# Nanobody design against a chitin-binding type-3 domain-containing protein

The target is a chitin-binding type-3 domain-containing protein from Actinomycetes.

Target sequence: MVAVTALVAGGLVGTGTAAQAAPTNCNSSTLANGYWVFCGSGSGEYRAAITCWYNNGASSRNRFGPWRLAGALPSEVSCTSSEELGGYWIEKRG

Starting nanobody, numbered sequentially along the chain: QVQLQESGGGLVQAGGSLRLSCAASGNISIINSIGWYRQAPGKEREFVAAIFSNGDIIYADSVKGRFTISRDNAKNTVYLQMNSLKPEDTAVYYCASVSLDYWGQGTQVTVSS

All structures and all shifts in binding described here were predicted by computer, not measured.

## Mutant 1: F52→Y

Changing F52→Y in the binder's CDR2 was predicted to weaken binding relative to the starting design. F52 had rested against W36, an aromatic residue on a target strand, whereas the tyrosine mutant could not be placed reliably on the target. Tyrosine adds only a hydroxyl, so there may have been no room or hydrogen-bond partner for that group at the ring's tip. The starting design remained the running best.

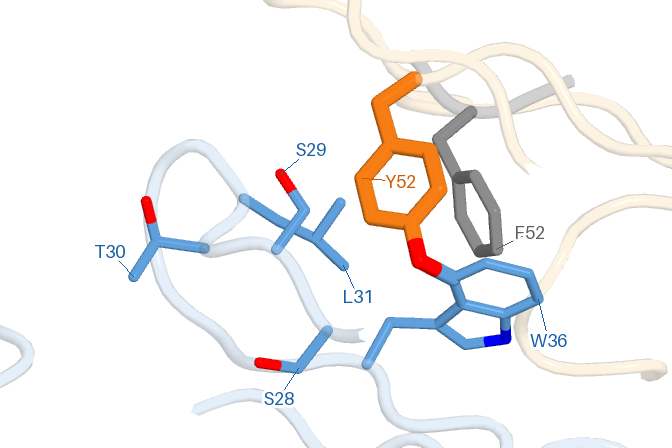
F52→Y near target S29, L31 and W36, with the old side chain in gray, the new one in orange and target residues in blue. The close-ups each come from a single predicted structure, whose polar contacts are dashed; the description keeps to bonds found in a majority of the models.

## Mutant 2: F52→T and L100→I

With F52→T in CDR2 and L100→I in CDR3, predicted binding was essentially unchanged. T52 lay against target L31 instead of W36, and I100 kept no lasting hold on the target, where leucine had reached R68 and L73.

Elsewhere, binder F47 and A50 picked up target W36 and binder N32 met target L31, while binder I58 let go of target F38. These gains may have offset the losses. Neither change was kept.

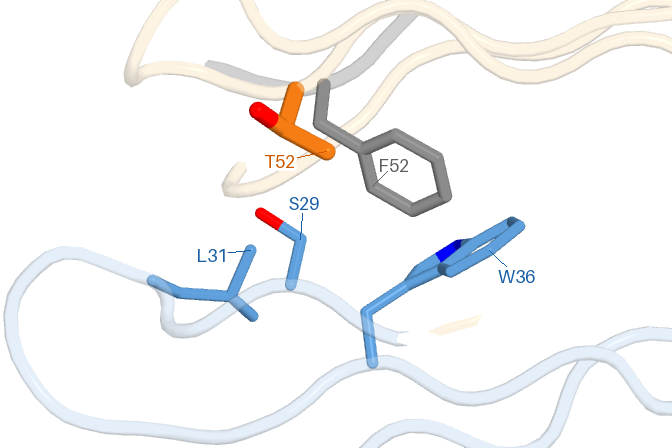
F52→T with target S29, L31 and W36.

## Mutant 3: I58→L

The CDR2 change I58→L made no real difference to predicted binding. Isoleucine had spanned the target's W36 and F38, while leucine, equally hydrophobic but branched farther from the backbone, touched only F38. The contact between position 58 and W36 therefore seemed dispensable in this arrangement. I58 stayed.

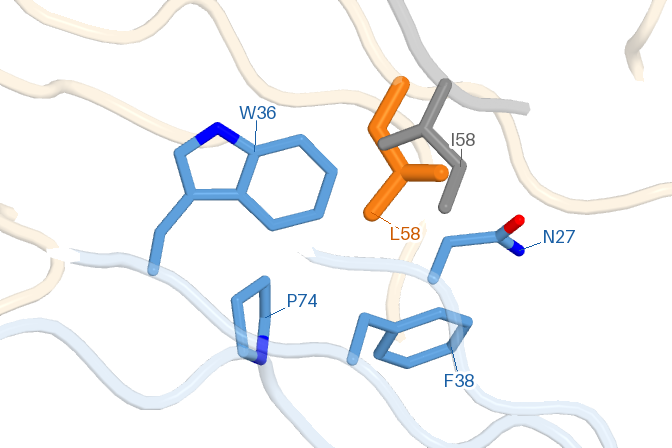
I58→L with target N27, W36, F38 and P74.

## Mutant 4: D56→E

D56→E, also in CDR2, was expected to give a weaker binder. Aspartate had hydrogen-bonded to target S29 and leaned on target W36, but glutamate yielded no trustworthy model of the complex. It keeps the charge and adds a methylene, which might have pushed the carboxylate out of position for S29. The change was dropped.

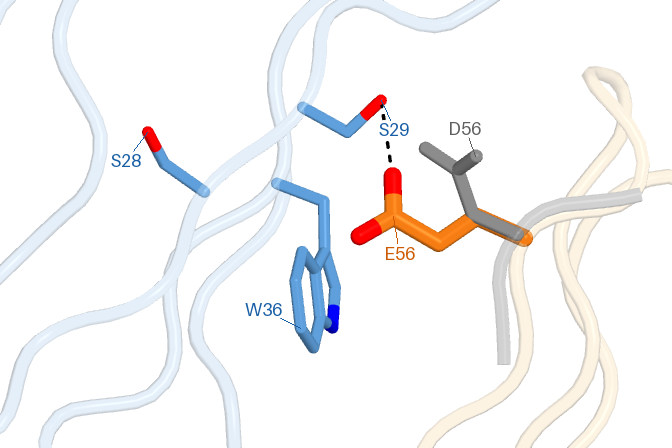
D56→E with target S28, S29 and W36.

## Mutant 5: D56→F

Putting an aromatic ring at the same position, D56→F, was predicted to boost binding. F56 itself only grazed target S28 and S29, giving up the aspartate's hydrogen bond and its contact with W36.

The binder also shifted on the target. Its F47 and A50 now met target W36, and its F52 reached target S29. In exchange, binder S33 lost its hydrogen bond to target E76, binder N54 lost its bond to the backbone of target T30, and binder I58 left target F38. The benefit probably came from this resettling around W36, or from removing a charge that is costly to bury, more than from the ring's own contacts. This mutant became the running best.

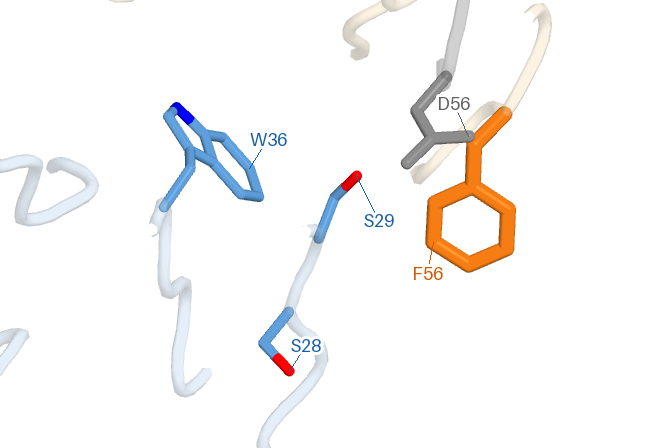
D56→F with target S28, S29 and W36.

## Mutant 6: F56→Y

Predicted binding was far weaker after F56→Y. Phenylalanine's light touch on target S28 and S29 gave way to a complex with no dependable arrangement. Nearby serines might look like good partners for a hydroxyl, but hydrogen bonds need the right geometry as well as proximity. The sparse contacts of F56 did not explain so large a loss, and phenylalanine was retained.

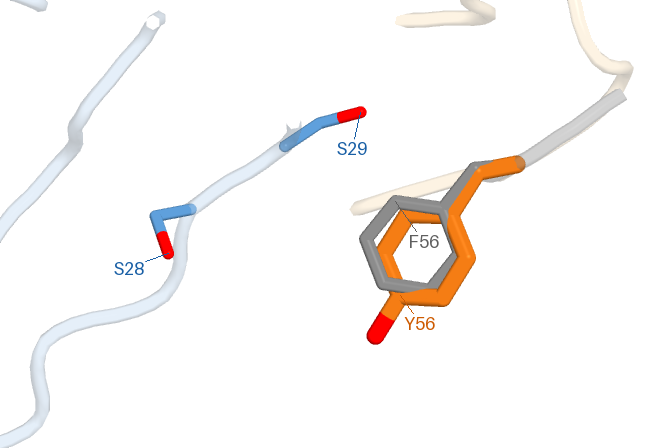
F56→Y with target S28 and S29, the mutant laid onto the earlier design's pose.

## Mutant 7: I28→T, V98→A and L100→A

Combining I28→T in CDR1 with V98→A and L100→A in CDR3 was predicted to strengthen binding. Binder position 28 had no consistent target contact before or after. A98 skimmed target L31, W36 and E76, just as valine had in the running best. L100 had only brushed target R68 and P74, and A100 brushed E76 instead.

Trimming side chains that contributed little may have let CDR3 sit more comfortably, but the contacts offered no clear explanation, and no single change could be credited. All three were carried forward.

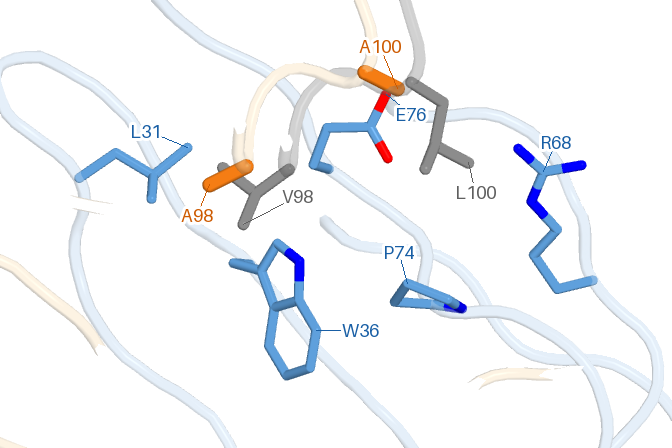
V98→A and L100→A with target L31, W36, R68, P74 and E76.

## Mutant 8: F52→N and A98→F

The pairing of F52→N in CDR2 with A98→F in CDR3 was far inferior by the score. F52 had been nestled against target S29, L31 and W36, with A98 at the edge of L31, W36 and E76. The mutant had no credible bound position.

Asparagine removed a broad hydrophobic face, and phenylalanine added bulk beside the same target residues. Either could have been responsible, and both were discarded.

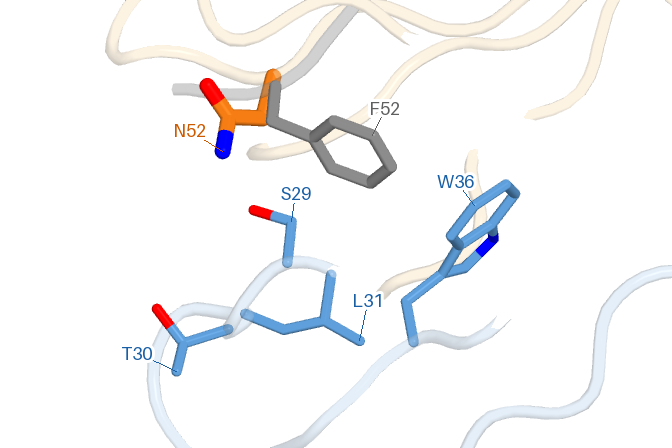
F52→N with target S29, T30, L31 and W36, the mutant laid onto the earlier design's pose.

## Mutant 9: N54→T

N54→T in CDR2 was predicted to diminish binding. Asparagine had made only glancing contact with target S29. Threonine made no persistent contact, and the binder adopted a different pose.

Losing so slight a contact hardly accounted for the result. Asparagine tolerates turn geometries that beta-branched threonine disfavors, so the shape of the loop may have mattered. N54 stayed.

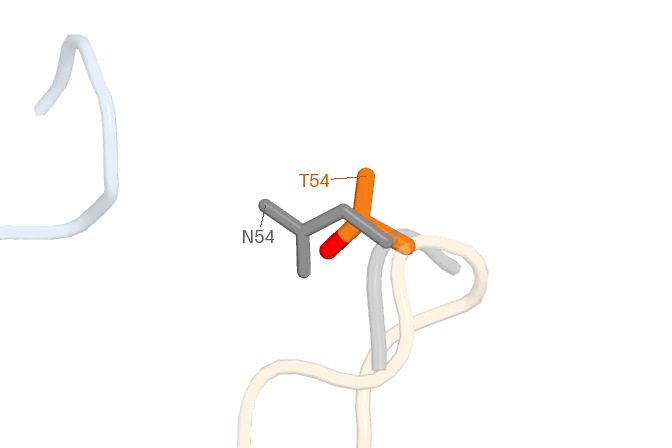
N54→T, with the old binder laid onto the new pose and no target residue close enough to be drawn.

## Mutant 10: I58→V

Shortening a CDR2 side chain with I58→V gave stronger predicted binding. In the running best, I58 had lain against target N27, S28 and W36. Valine kept N27 and W36 but released S28, and binder F56 gained contact with target N27.

Valine preserves isoleucine's branching with one carbon fewer, which plausibly let this part of CDR2 settle closer to the target strand. The earlier leucine had removed no bulk, although it was tested in a different pose. V58 joined the running best.

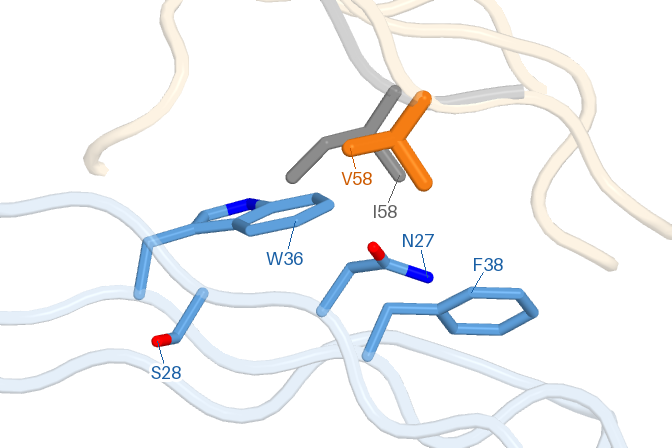
I58→V with target N27, S28, W36 and F38.

## Mutant 11: S99→L and A100→S

Two neighboring CDR3 changes, S99→L and A100→S, were together superior by the score. S99 had scarcely reached target L31 and E76, whereas leucine fitted against both and extended along the strand to V77 and S78. S100 turned alanine's faint contact with target E76 into a hydrogen bond. Binder A98 also settled onto target L31.

The chemistry looked complementary, with leucine covering nonpolar surface and a hydroxyl pairing with the carboxylate. Their separate contributions were unknown, and both were kept.

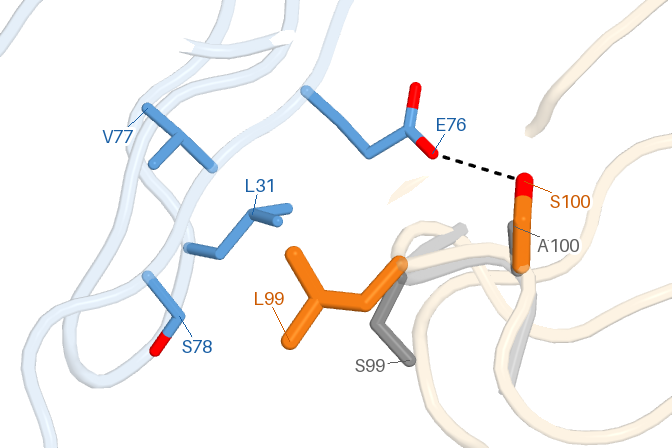
S99→L and A100→S with target L31, E76, V77 and S78.

## Mutant 12: F56→T, A98→Y and S100→N

A mutant carrying F56→T in CDR2 plus A98→Y and S100→N in CDR3 was expected to be a much weaker binder. T56 lost phenylalanine's contact with target N27 and only skirted S28 and S29. Y98 hydrogen-bonded to target R68 instead of sitting on L31, and N100 lost the bond to target E76 without finding another partner. Binder L99 also came away from target L31 and S78.

The tyrosine may have displaced CDR3, though the other changes could have contributed. Its new hydrogen bond did not rescue the design, and the running best stood.

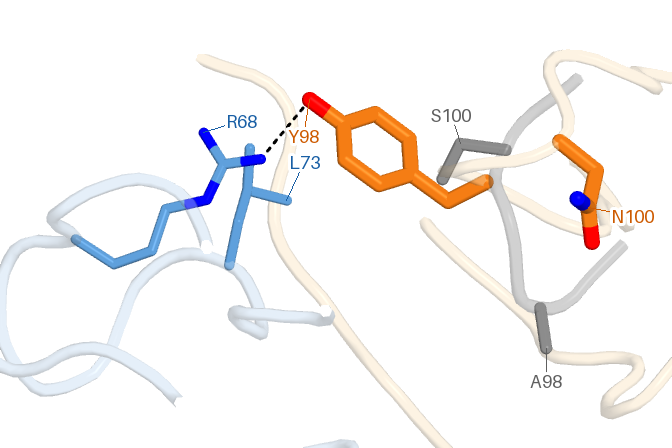
A98→Y and S100→N with target R68 and L73, the old binder laid onto the new pose.

## Mutant 13: F52→W and A98→L

Enlarging two side chains, F52→W in CDR2 and A98→L in CDR3, was predicted to weaken binding greatly. W52 held on to target L31 and W36 but lost S29, and L98 lay against target P74 rather than L31.

The pose moved as well. Binder A50 left target W36, binder F56 and V58 both left target N27, and F56 met target S29 instead. Extra bulk around L31 and W36 probably disturbed the fit, though it was unclear which change mattered more. Neither was adopted.

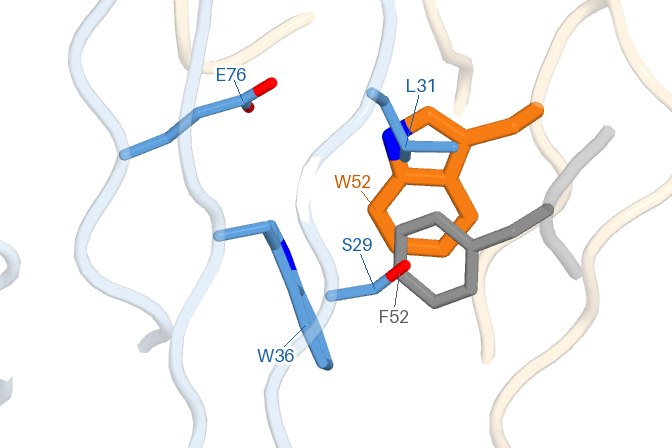
F52→W with target S29, L31, W36 and E76.

## Mutant 14: F52→Y, L99→I and S100→D

Predicted binding became far weaker when F52→Y in CDR2 was combined with L99→I and S100→D in CDR3. No convincing complex emerged to replace the contacts of F52 with target S29, L31 and W36, of L99 with target L31 and the E76–S78 stretch, or of S100 with target E76.

Tyrosine at 52 had already fared poorly alone. In addition, aspartate could have repelled E76, and isoleucine might have fitted the strand less well than leucine. All three were set aside.

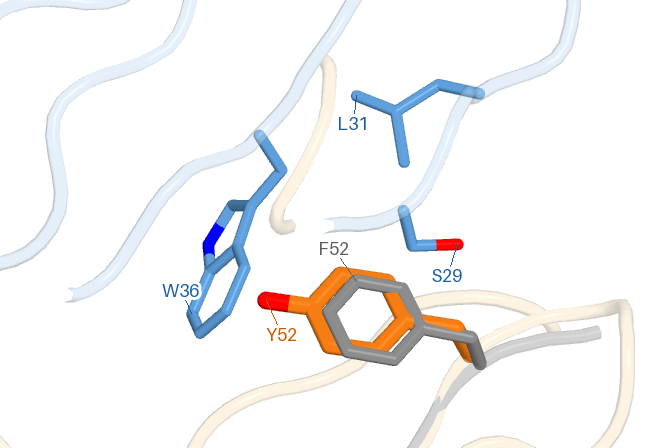
F52→Y with target S29, L31 and W36, the mutant laid onto the earlier design's pose.

## Mutant 15: F56→I and S100→K

F56→I in CDR2 together with S100→K in CDR3 was predicted to boost binding. I56 rested on target S29, where phenylalanine had rested on N27, and binder N54 gained a hydrogen bond to S29.

In place of serine's hydrogen bond, K100 formed a salt bridge with target E76. It also hydrogen-bonded to the backbone of target P74 and laid its chain along both residues. Lysine's length and positive tip seemed well suited to this spot, despite the like charge of target R68 nearby. The gain could not be divided between the changes, and the pair entered the running best.

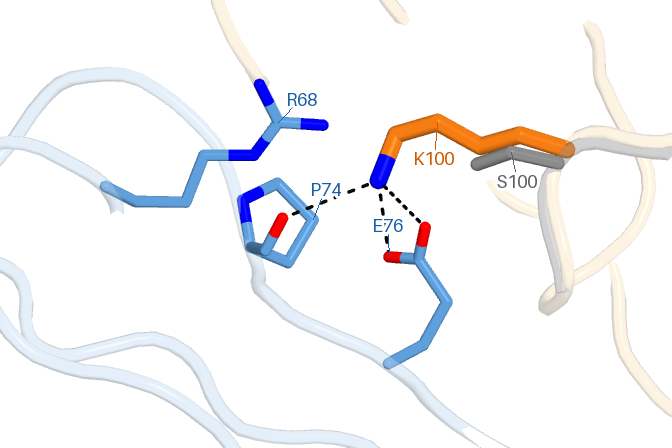
S100→K with target R68, P74 and E76.

## Mutant 16: A98→G

A98→G in CDR3 left predicted binding about where it was. Alanine's methyl had sat on target L31, while glycine only just reached L31, W36 and E76. The methyl apparently contributed little, suggesting that small size mattered more here than the contact itself. A98 was retained.

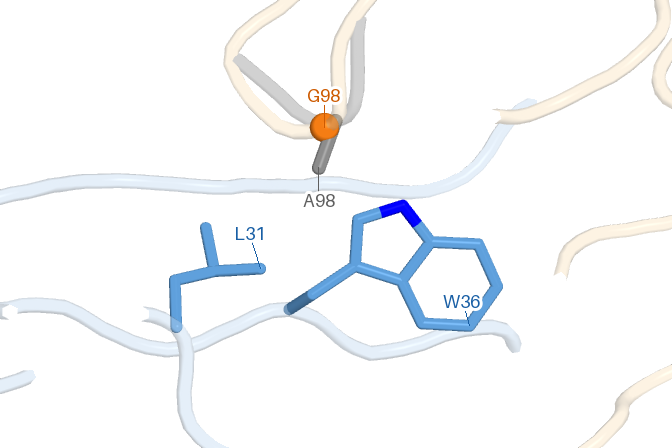
A98→G with target L31 and W36.

## The overall best design

Mutant 15 was the overall best, with a confidently modelled interface and far stronger predicted binding than the start. Its net changes were I28→T, D56→I, I58→V, V98→A, S99→L and L100→K.

Final sequence: QVQLQESGGGLVQAGGSLRLSCAASGNTSIINSIGWYRQAPGKEREFVAAIFSNGIIVYADSVKGRFTISRDNAKNTVYLQMNSLKPEDTAVYYCASALKDYWGQGTQVTVSS

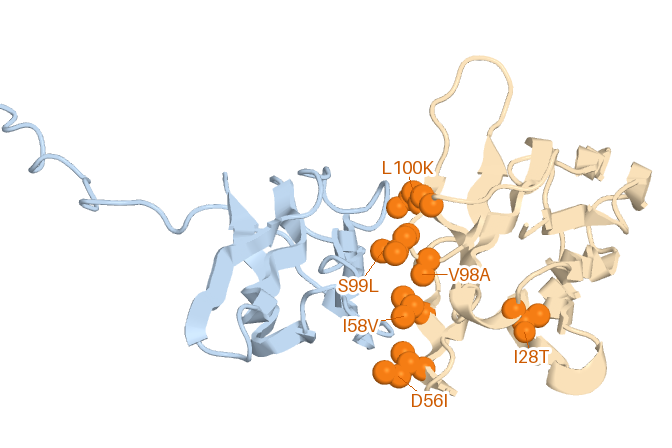
The whole final complex, with the target in pale blue, the binder in pale orange and side chains that differ from the start as orange spheres.

## What this target wants from a binder

The predictions favored hydrophobic coverage of target W36 and L31. Binder F47, A50, F52 and V58 surrounded W36, while F52, A98 and L99 covered L31. The framework, which was never varied, supplied further contacts: binder Y37 met target L73 and P74, F47 met target F38 and P74 and made a backbone hydrogen bond with target A72, and binder D61 hydrogen-bonded to target N25 and S41.

In CDR2, the models favored keeping phenylalanine at 52, although threonine was tolerated alongside another change. Along the target's N27–S29 strand, they preferred asparagine at 54, a nonpolar isoleucine or phenylalanine at 56, and a compact valine at 58. In CDR3, the favored combination was a small residue at 98, leucine at 99 reaching target V77 and S78, and lysine at 100 pairing with target E76.

The predictions argued against tyrosine at 52 or 56, an acidic residue at 56, and threonine at 54. Large residues at 98, tryptophan or asparagine at 52, and aspartate at 100 also looked best avoided, though each appeared only alongside other changes.